Scientist: The target is flagellin from Clostridium, the building block of the bacterial flagellar filament.

Its sequence is: MMINETTNLSASITLKDATGADVTVAYVSTSLDGGTQNFNIALSVQNKTLLDTVGATNIAGETAAQQYTEFETAVKSRAKELGYVIFA

The starting design, a 70-residue minibinder, is: SNLSPAERRIRAQMLMFDLFPKMQLEITLHPPEGAFFFVSYDEKGKVTIIAKNFDTSKYRADIAEIKALQ

Structure prediction before any mutation:
Amino acid sequence: MMINETTNLSASITLKDATGADVTVAYVSTSLDGGTQNFNIALSVQNKTLLDTVGATNIAGETAAQQYTEFETAVKSRAKELGYVIFA
Amino acid sequence: SNLSPAERRIRAQMLMFDLFPKMQLEITLHPPEGAFFFVSYDEKGKVTIIAKNFDTSKYRADIAEIKALQ
């Protein structure tokens, strides 16, 4: 019997609002399958006003761009672990 | 000069992963609320691209090249 696995990675990109609470400003996601090596990327914007705020960070002190870069790094790392040839 | 299905898949994945950092730039360019972008190369080699309120003009050549690989 062959067991097929699918890996889904997703993240909420967050920034502090006026009250100091983290608010989701975007969702990013990807699906990976080591067997078929299919791939997708999705980005969804949830809060333009907060994204437009110069210097905005989340409670952890990360900008939206920093959080997106962390997600991209995690996706590439996971794809390499799953045997995606383009990352070997 | 024709690519095999496996070669097409690898090339499409390379092009799609090159879109990844370009999409990061779009986050910093403050796209409108409700903007959505999705790009997929599935197990059958079908390309799906969905863009709602998301300006893809900067990626037009990249998207065309990905579509040419299905």

What does the site look like?

Colleague: The binder's first strand pairs with a target strand along F39, I41 and L43. Its first helix lies across those side chains and the target's Y68 and E72, and the connecting loop reaches the target's V45 and D52. All structures and outcomes here are computed predictions, not measurements.

Scientist: Each trial is compared with the best design so far, the parent. After the swap P21R, does the binder bind more or less avidly?

Colleague: More avidly, the predictions suggest, so this becomes the parent. The helix proline hardly reaches the target's E72, whereas arginine forms a salt bridge with it, despite the target's positive K76 nearby. Removing a proline may also steady the helix.

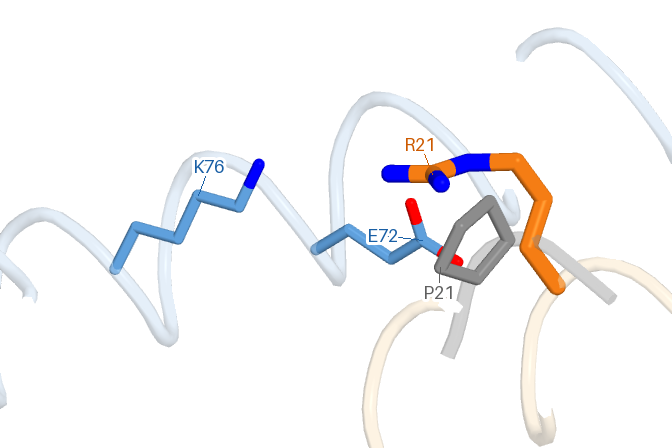
P21R, with the old side chain gray, the new one orange and target residues E72 and K76 blue. These views use one predicted model apiece and draw its polar contacts as dashes; some don't hold up in repeat predictions, and the text doesn't count them.

Scientist: Would T28L + S40T make the binder better?

Colleague: Probably not; predicted binding is far worse. On the helix, T28 touches the target's Y68, and leucine adds I13 and L43. Strand position 40 meets the target's N40 either way, but binder R9 loses its hydrogen bond to target Q37. This trial cannot apportion the blame.

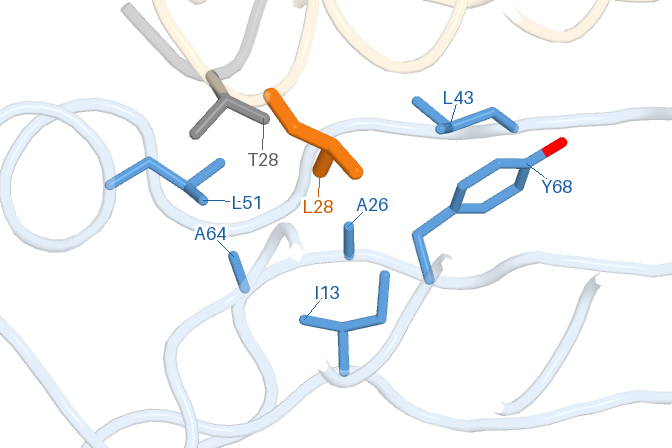
T28L among target residues I13, A26, L43, L51, A64 and Y68.

Scientist: How does P31I + E33Y compare with the parent in affinity?

Colleague: It is predicted to fall short. In the loop, P31 rests against the target's K48, L51 and D52, with a backbone hydrogen bond to K48; isoleucine trades all that for V45. Tyrosine at 33 keeps target K48 and adds Q46. Losing the proline's contacts may be the cost, though neither swap is isolated.

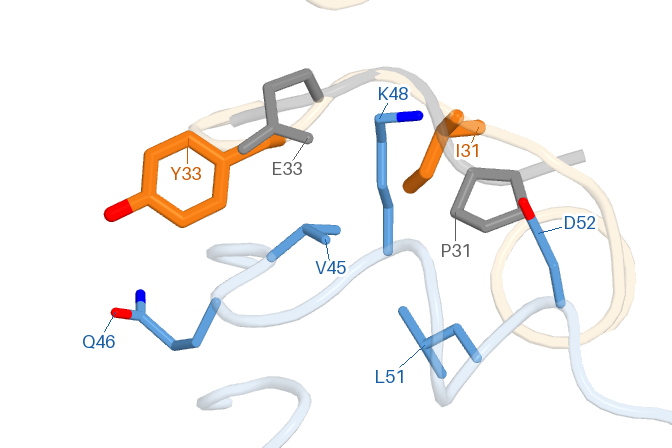
P31I + E33Y beside target residues V45, Q46, K48, L51 and D52.

Scientist: Would T28L + Y41T be expected to raise or lower binding?

Colleague: Raise it, most likely, and both swaps carry forward. Position 28 moves from the target's Y68 to L43 and L51, hydrophobic partners that suit leucine. Strand position 41 keeps its backbone hydrogen bond to target F39. Since T28L appears in both a loss and a gain, the accompanying swap seems to matter, and leucine alone cannot take the credit.

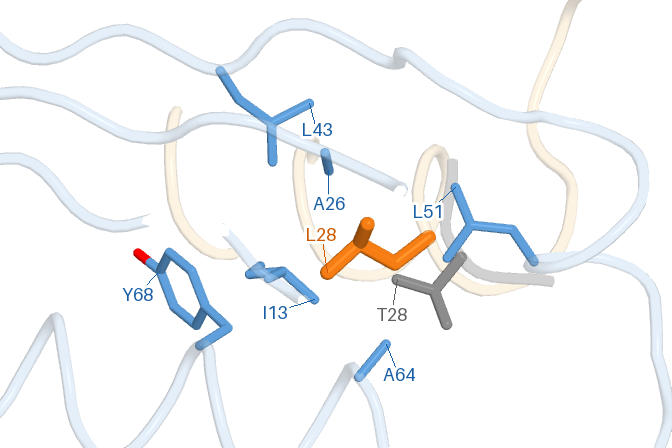
T28L with target residues I13, A26, L43, L51, A64 and Y68.

Scientist: After F20V + E43R, is binding more or less avid?

Colleague: Less avid, by prediction. On the helix, F20 spans the target's I41, A42, L43 and Y68, while valine reaches only I41. In the loop after the strand, E43 hydrogen-bonds to target N38, and arginine gives that up to lie against T36. Either loss could matter.

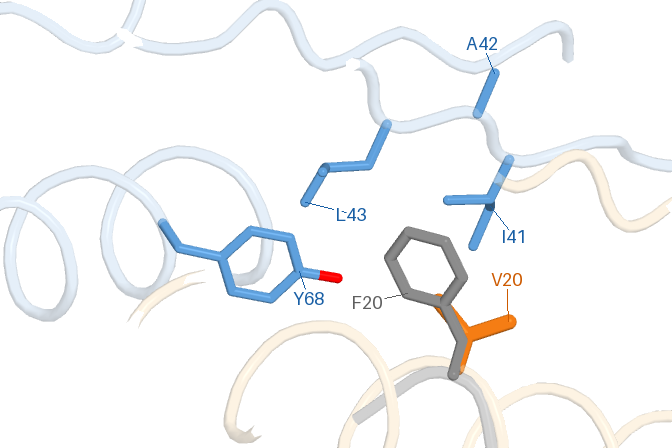
F20V with target residues I41, A42, L43 and Y68.

Scientist: Would E33Q + E43D improve the binder?

Colleague: Probably not; modelled binding is worse. Glutamine at 33 only grazes the target's K48, where glutamate offers contact and an opposite charge. The shorter aspartate at 43 touches target T36 and keeps the backbone hydrogen bond to N38, but loses the side-chain one. Both swaps may contribute.

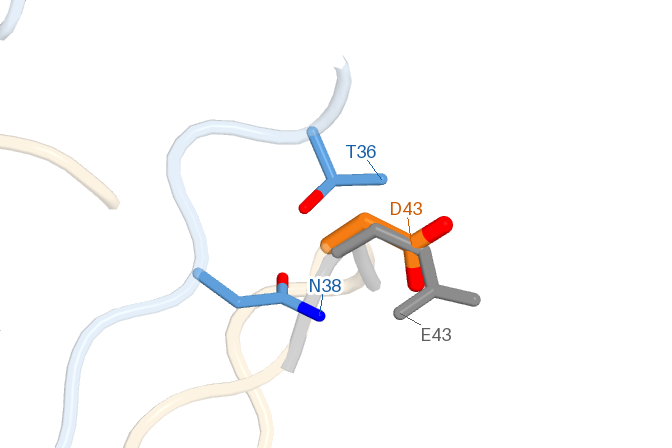
E43D beside target residues T36 and N38.

Scientist: How does the affinity of F20D compare with the parent's?

Colleague: It falls far short in the predictions. Of the ring's target partners, aspartate retains only I41. Putting a charge on this hydrophobic patch probably adds a penalty for shedding water to the lost packing.

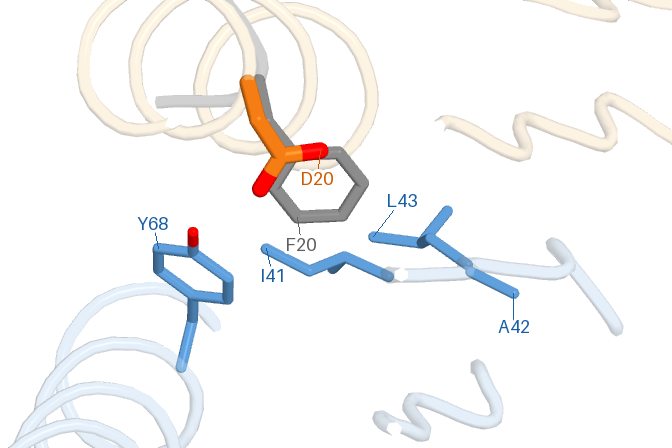
F20D with target residues I41, A42, L43 and Y68.

Scientist: Should F37Y raise or lower binding?

Colleague: It is expected to lower it sharply. This strand position keeps its backbone hydrogen bond to the target's L43, and tyrosine adds packing there. Farther off, binder R9 loses target Q37 and binder Q13 loses target F39. Accommodating the hydroxyl may shift the helix.

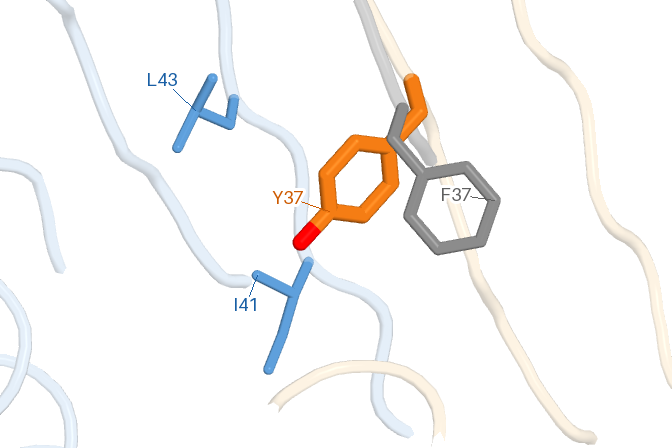
F37Y beside target residues I41 and L43.

Scientist: With F36W, does the binder hold on more or less avidly?

Colleague: Much less avidly, as modelled. On the strand, F36 lies over the target's A42 and S44, while tryptophan keeps only S44. The larger ring may fit poorly there, though the contacts change little for so large a drop.

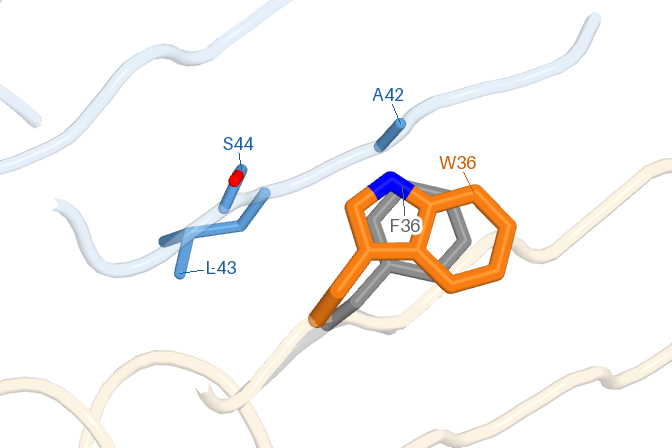
F36W with target residues A42, L43 and S44.

Scientist: Would F20L + A35M make a better binder?

Colleague: Probably not; computed binding is far worse. Leucine at 20 is hydrophobic but reaches only the target's I41. Methionine at loop position 35 keeps alanine's packing and backbone hydrogen bond with target V45 and adds L43. The earlier swaps at 20 make the missing ring the likelier cause.

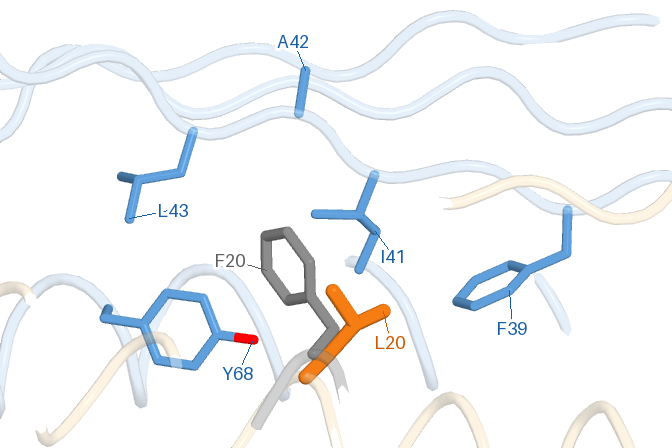
F20L with target residues F39, I41, A42, L43 and Y68.

Scientist: How does L28I measure up to the parent?

Colleague: Its predicted affinity is far lower. Leucine touches the target's L43 and L51; isoleucine keeps L43 but exchanges L51 for A64 and Y68. Binder R9 and I10 also lose target Q37 and I86, respectively. Branching nearer the backbone may change how the whole helix sits.

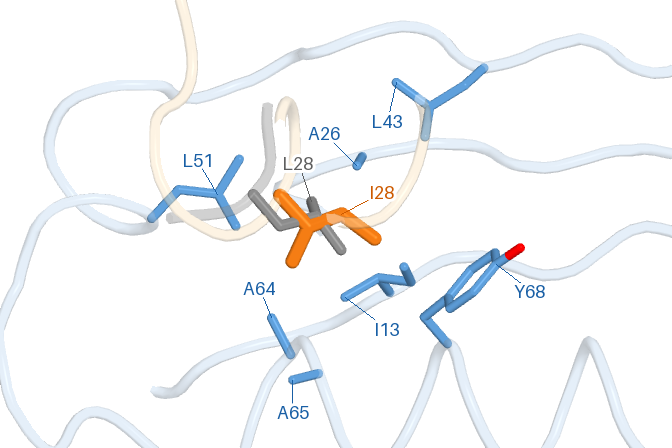
L28I among target residues I13, A26, L43, L51, A64, A65 and Y68.

Scientist: Would you expect F37V to raise or lower binding?

Colleague: Raise it, according to the predictions, and this becomes the parent. The backbone hydrogen bond to the target's L43 stays, and binder R9 loses some packing against target Q37, so the contacts don't explain the gain. Valine favors strands and may fit more easily than a ring.

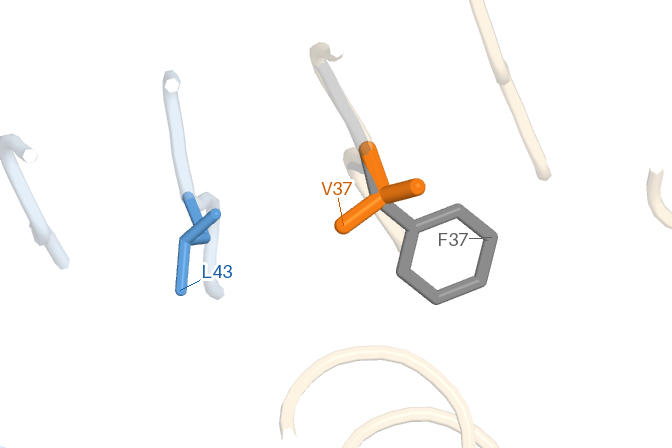
F37V beside target residue L43.

Scientist: After V39Y, does it bind more or less avidly?

Colleague: Far less avidly, the models suggest. The strand still pairs with the target's I41, but binder F17 loses target F39 and binder F20 loses target L43, while other helix contacts form. The bulky tyrosine may push the helix out of position.

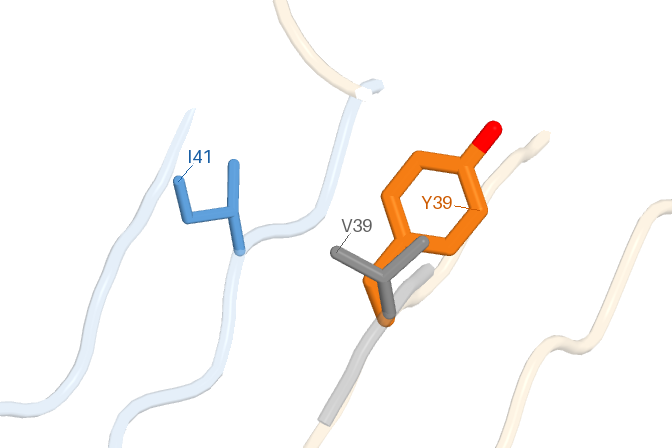
V39Y beside target residue I41.

Scientist: Would F20N + A35K be an improvement?

Colleague: Probably not; predicted binding is far weaker. The small, polar asparagine merely brushes the patch that phenylalanine covers. Lysine at 35 loses alanine's packing and backbone hydrogen bond with the target's V45. Both places suffer together, so their shares are unclear.

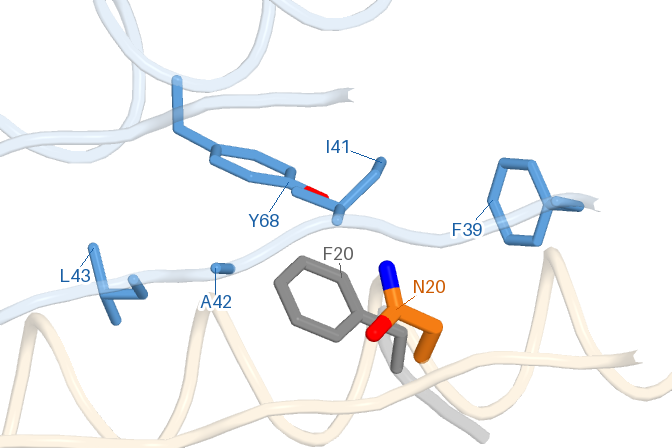
F20N with target residues F39, I41, A42, L43 and Y68.

Scientist: Where does P31N stand against the parent in affinity?

Colleague: Far below it, as computed. Proline nestles against the target's V45, K48, L51 and D52, whereas asparagine scarcely reaches D52 and loses the backbone hydrogen bond to K48. The rigid ring probably both shapes the loop and supplies a nonpolar surface.

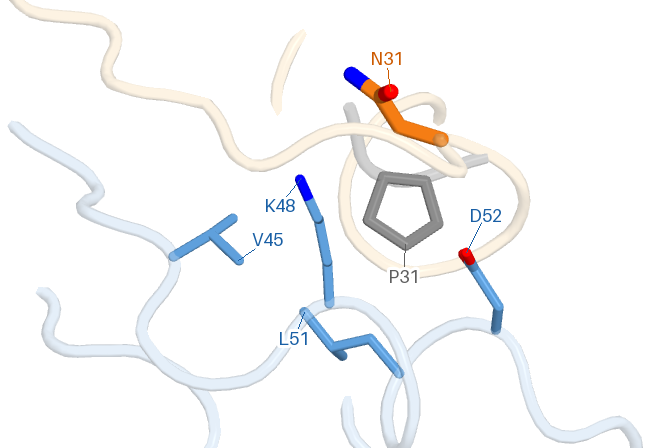
P31N with target residues V45, K48, L51 and D52.

Scientist: Is E33M + F36Y expected to raise or lower binding?

Colleague: Neither; it would likely leave binding about the same, so the parent stays. Methionine still touches the target's K48, and tyrosine still covers A42 and S44. This suggests that the charge at 33 is dispensable and a hydroxyl at 36 tolerated, although opposing effects could cancel.

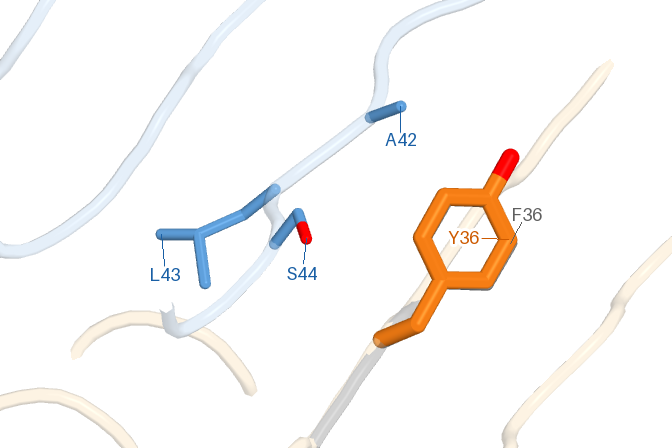
F36Y with target residues A42, L43 and S44.

Scientist: Does Q24S bind more or less avidly?

Colleague: Apparently neither; predicted binding is about unchanged, and the swap is not kept. Serine on the helix touches the target's Y68 as glutamine does. Binder L25 gains target A65 and Y68, and binder I27 gains target L43, perhaps making up for the shorter side chain.

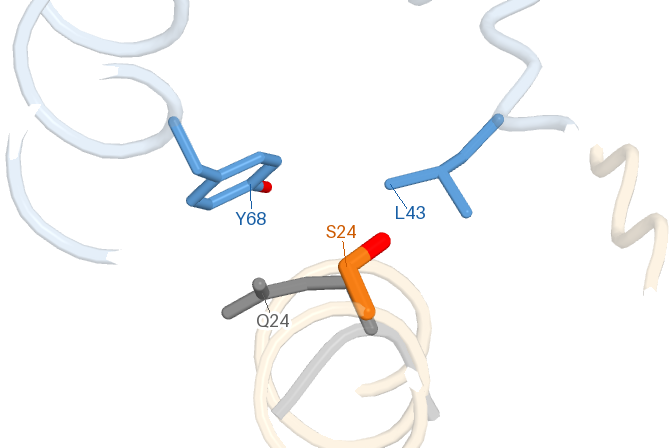
Q24S beside target residues L43 and Y68.

Scientist: Would G34I make the binder better?

Colleague: Probably not; it looks far worse in the predictions. The loop glycine only skims the target's V45. Isoleucine gains target Q46, but binder P31 loses its contact with target V45. Glycine may allow a backbone turn that a branched residue cannot easily adopt.

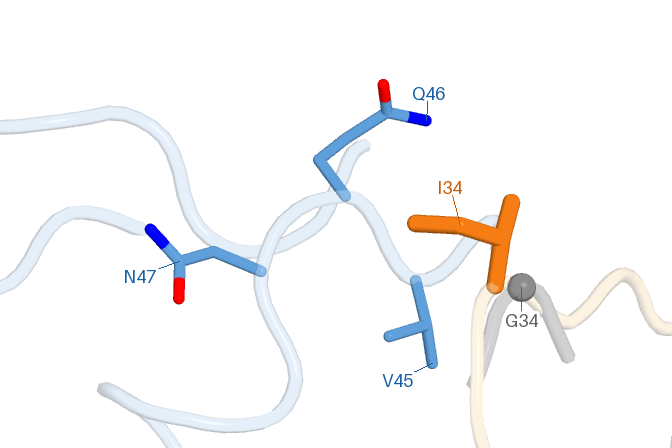
G34I with target residues V45, Q46 and N47.

Scientist: Which design ranks highest overall?

Colleague: The one carrying P21R + T28L + F37V + Y41T. It is predicted to bind far better than the start, and its interface is modelled with confidence.

Its sequence is: SNLSPAERRIRAQMLMFDLFRKMQLEILLHPPEGAFVFVSTDEKGKVTIIAKNFDTSKYRADIAEIKALQ

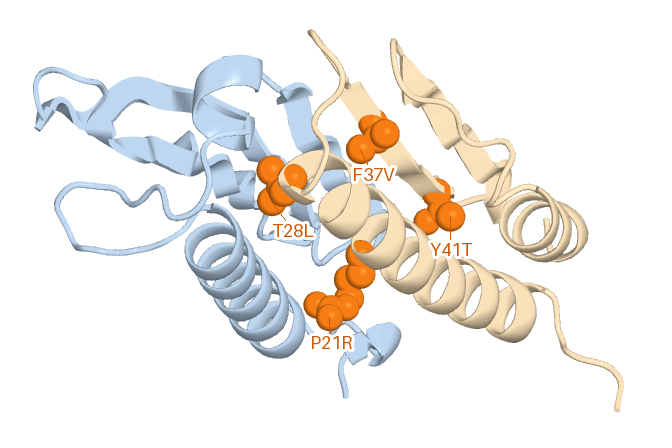
The final complex, with the target pale blue, the binder pale orange and the side chains that differ from the start as orange spheres.

Scientist: So what does this target want from a binder?

Colleague: The predictions favor a helix with an aromatic F20 over the target's I41, A42, L43 and Y68, leucine rather than isoleucine at 28 against target L43 and L51, and arginine at 21 opposite target E72. Binder R9, I10, Q13, M14 and F17 also make contact, but no trial varies them.

Along the binder's strand, they favor backbone pairing with compact valines at 37 and 39, threonine at 41 in company with L28, and phenylalanine or perhaps tyrosine at 36. In the loops, they favor P31, G34 and probably E43, which hydrogen-bonds to the target's N38. Binder position 24, and possibly 33, allows some freedom.

They disfavor smaller or polar residues at 20, tyrosine at 37 or 39, tryptophan at 36, and the replacements tried for the loop's proline and glycine. Extra local packing is no guarantee of better predicted binding, especially when contacts elsewhere slip.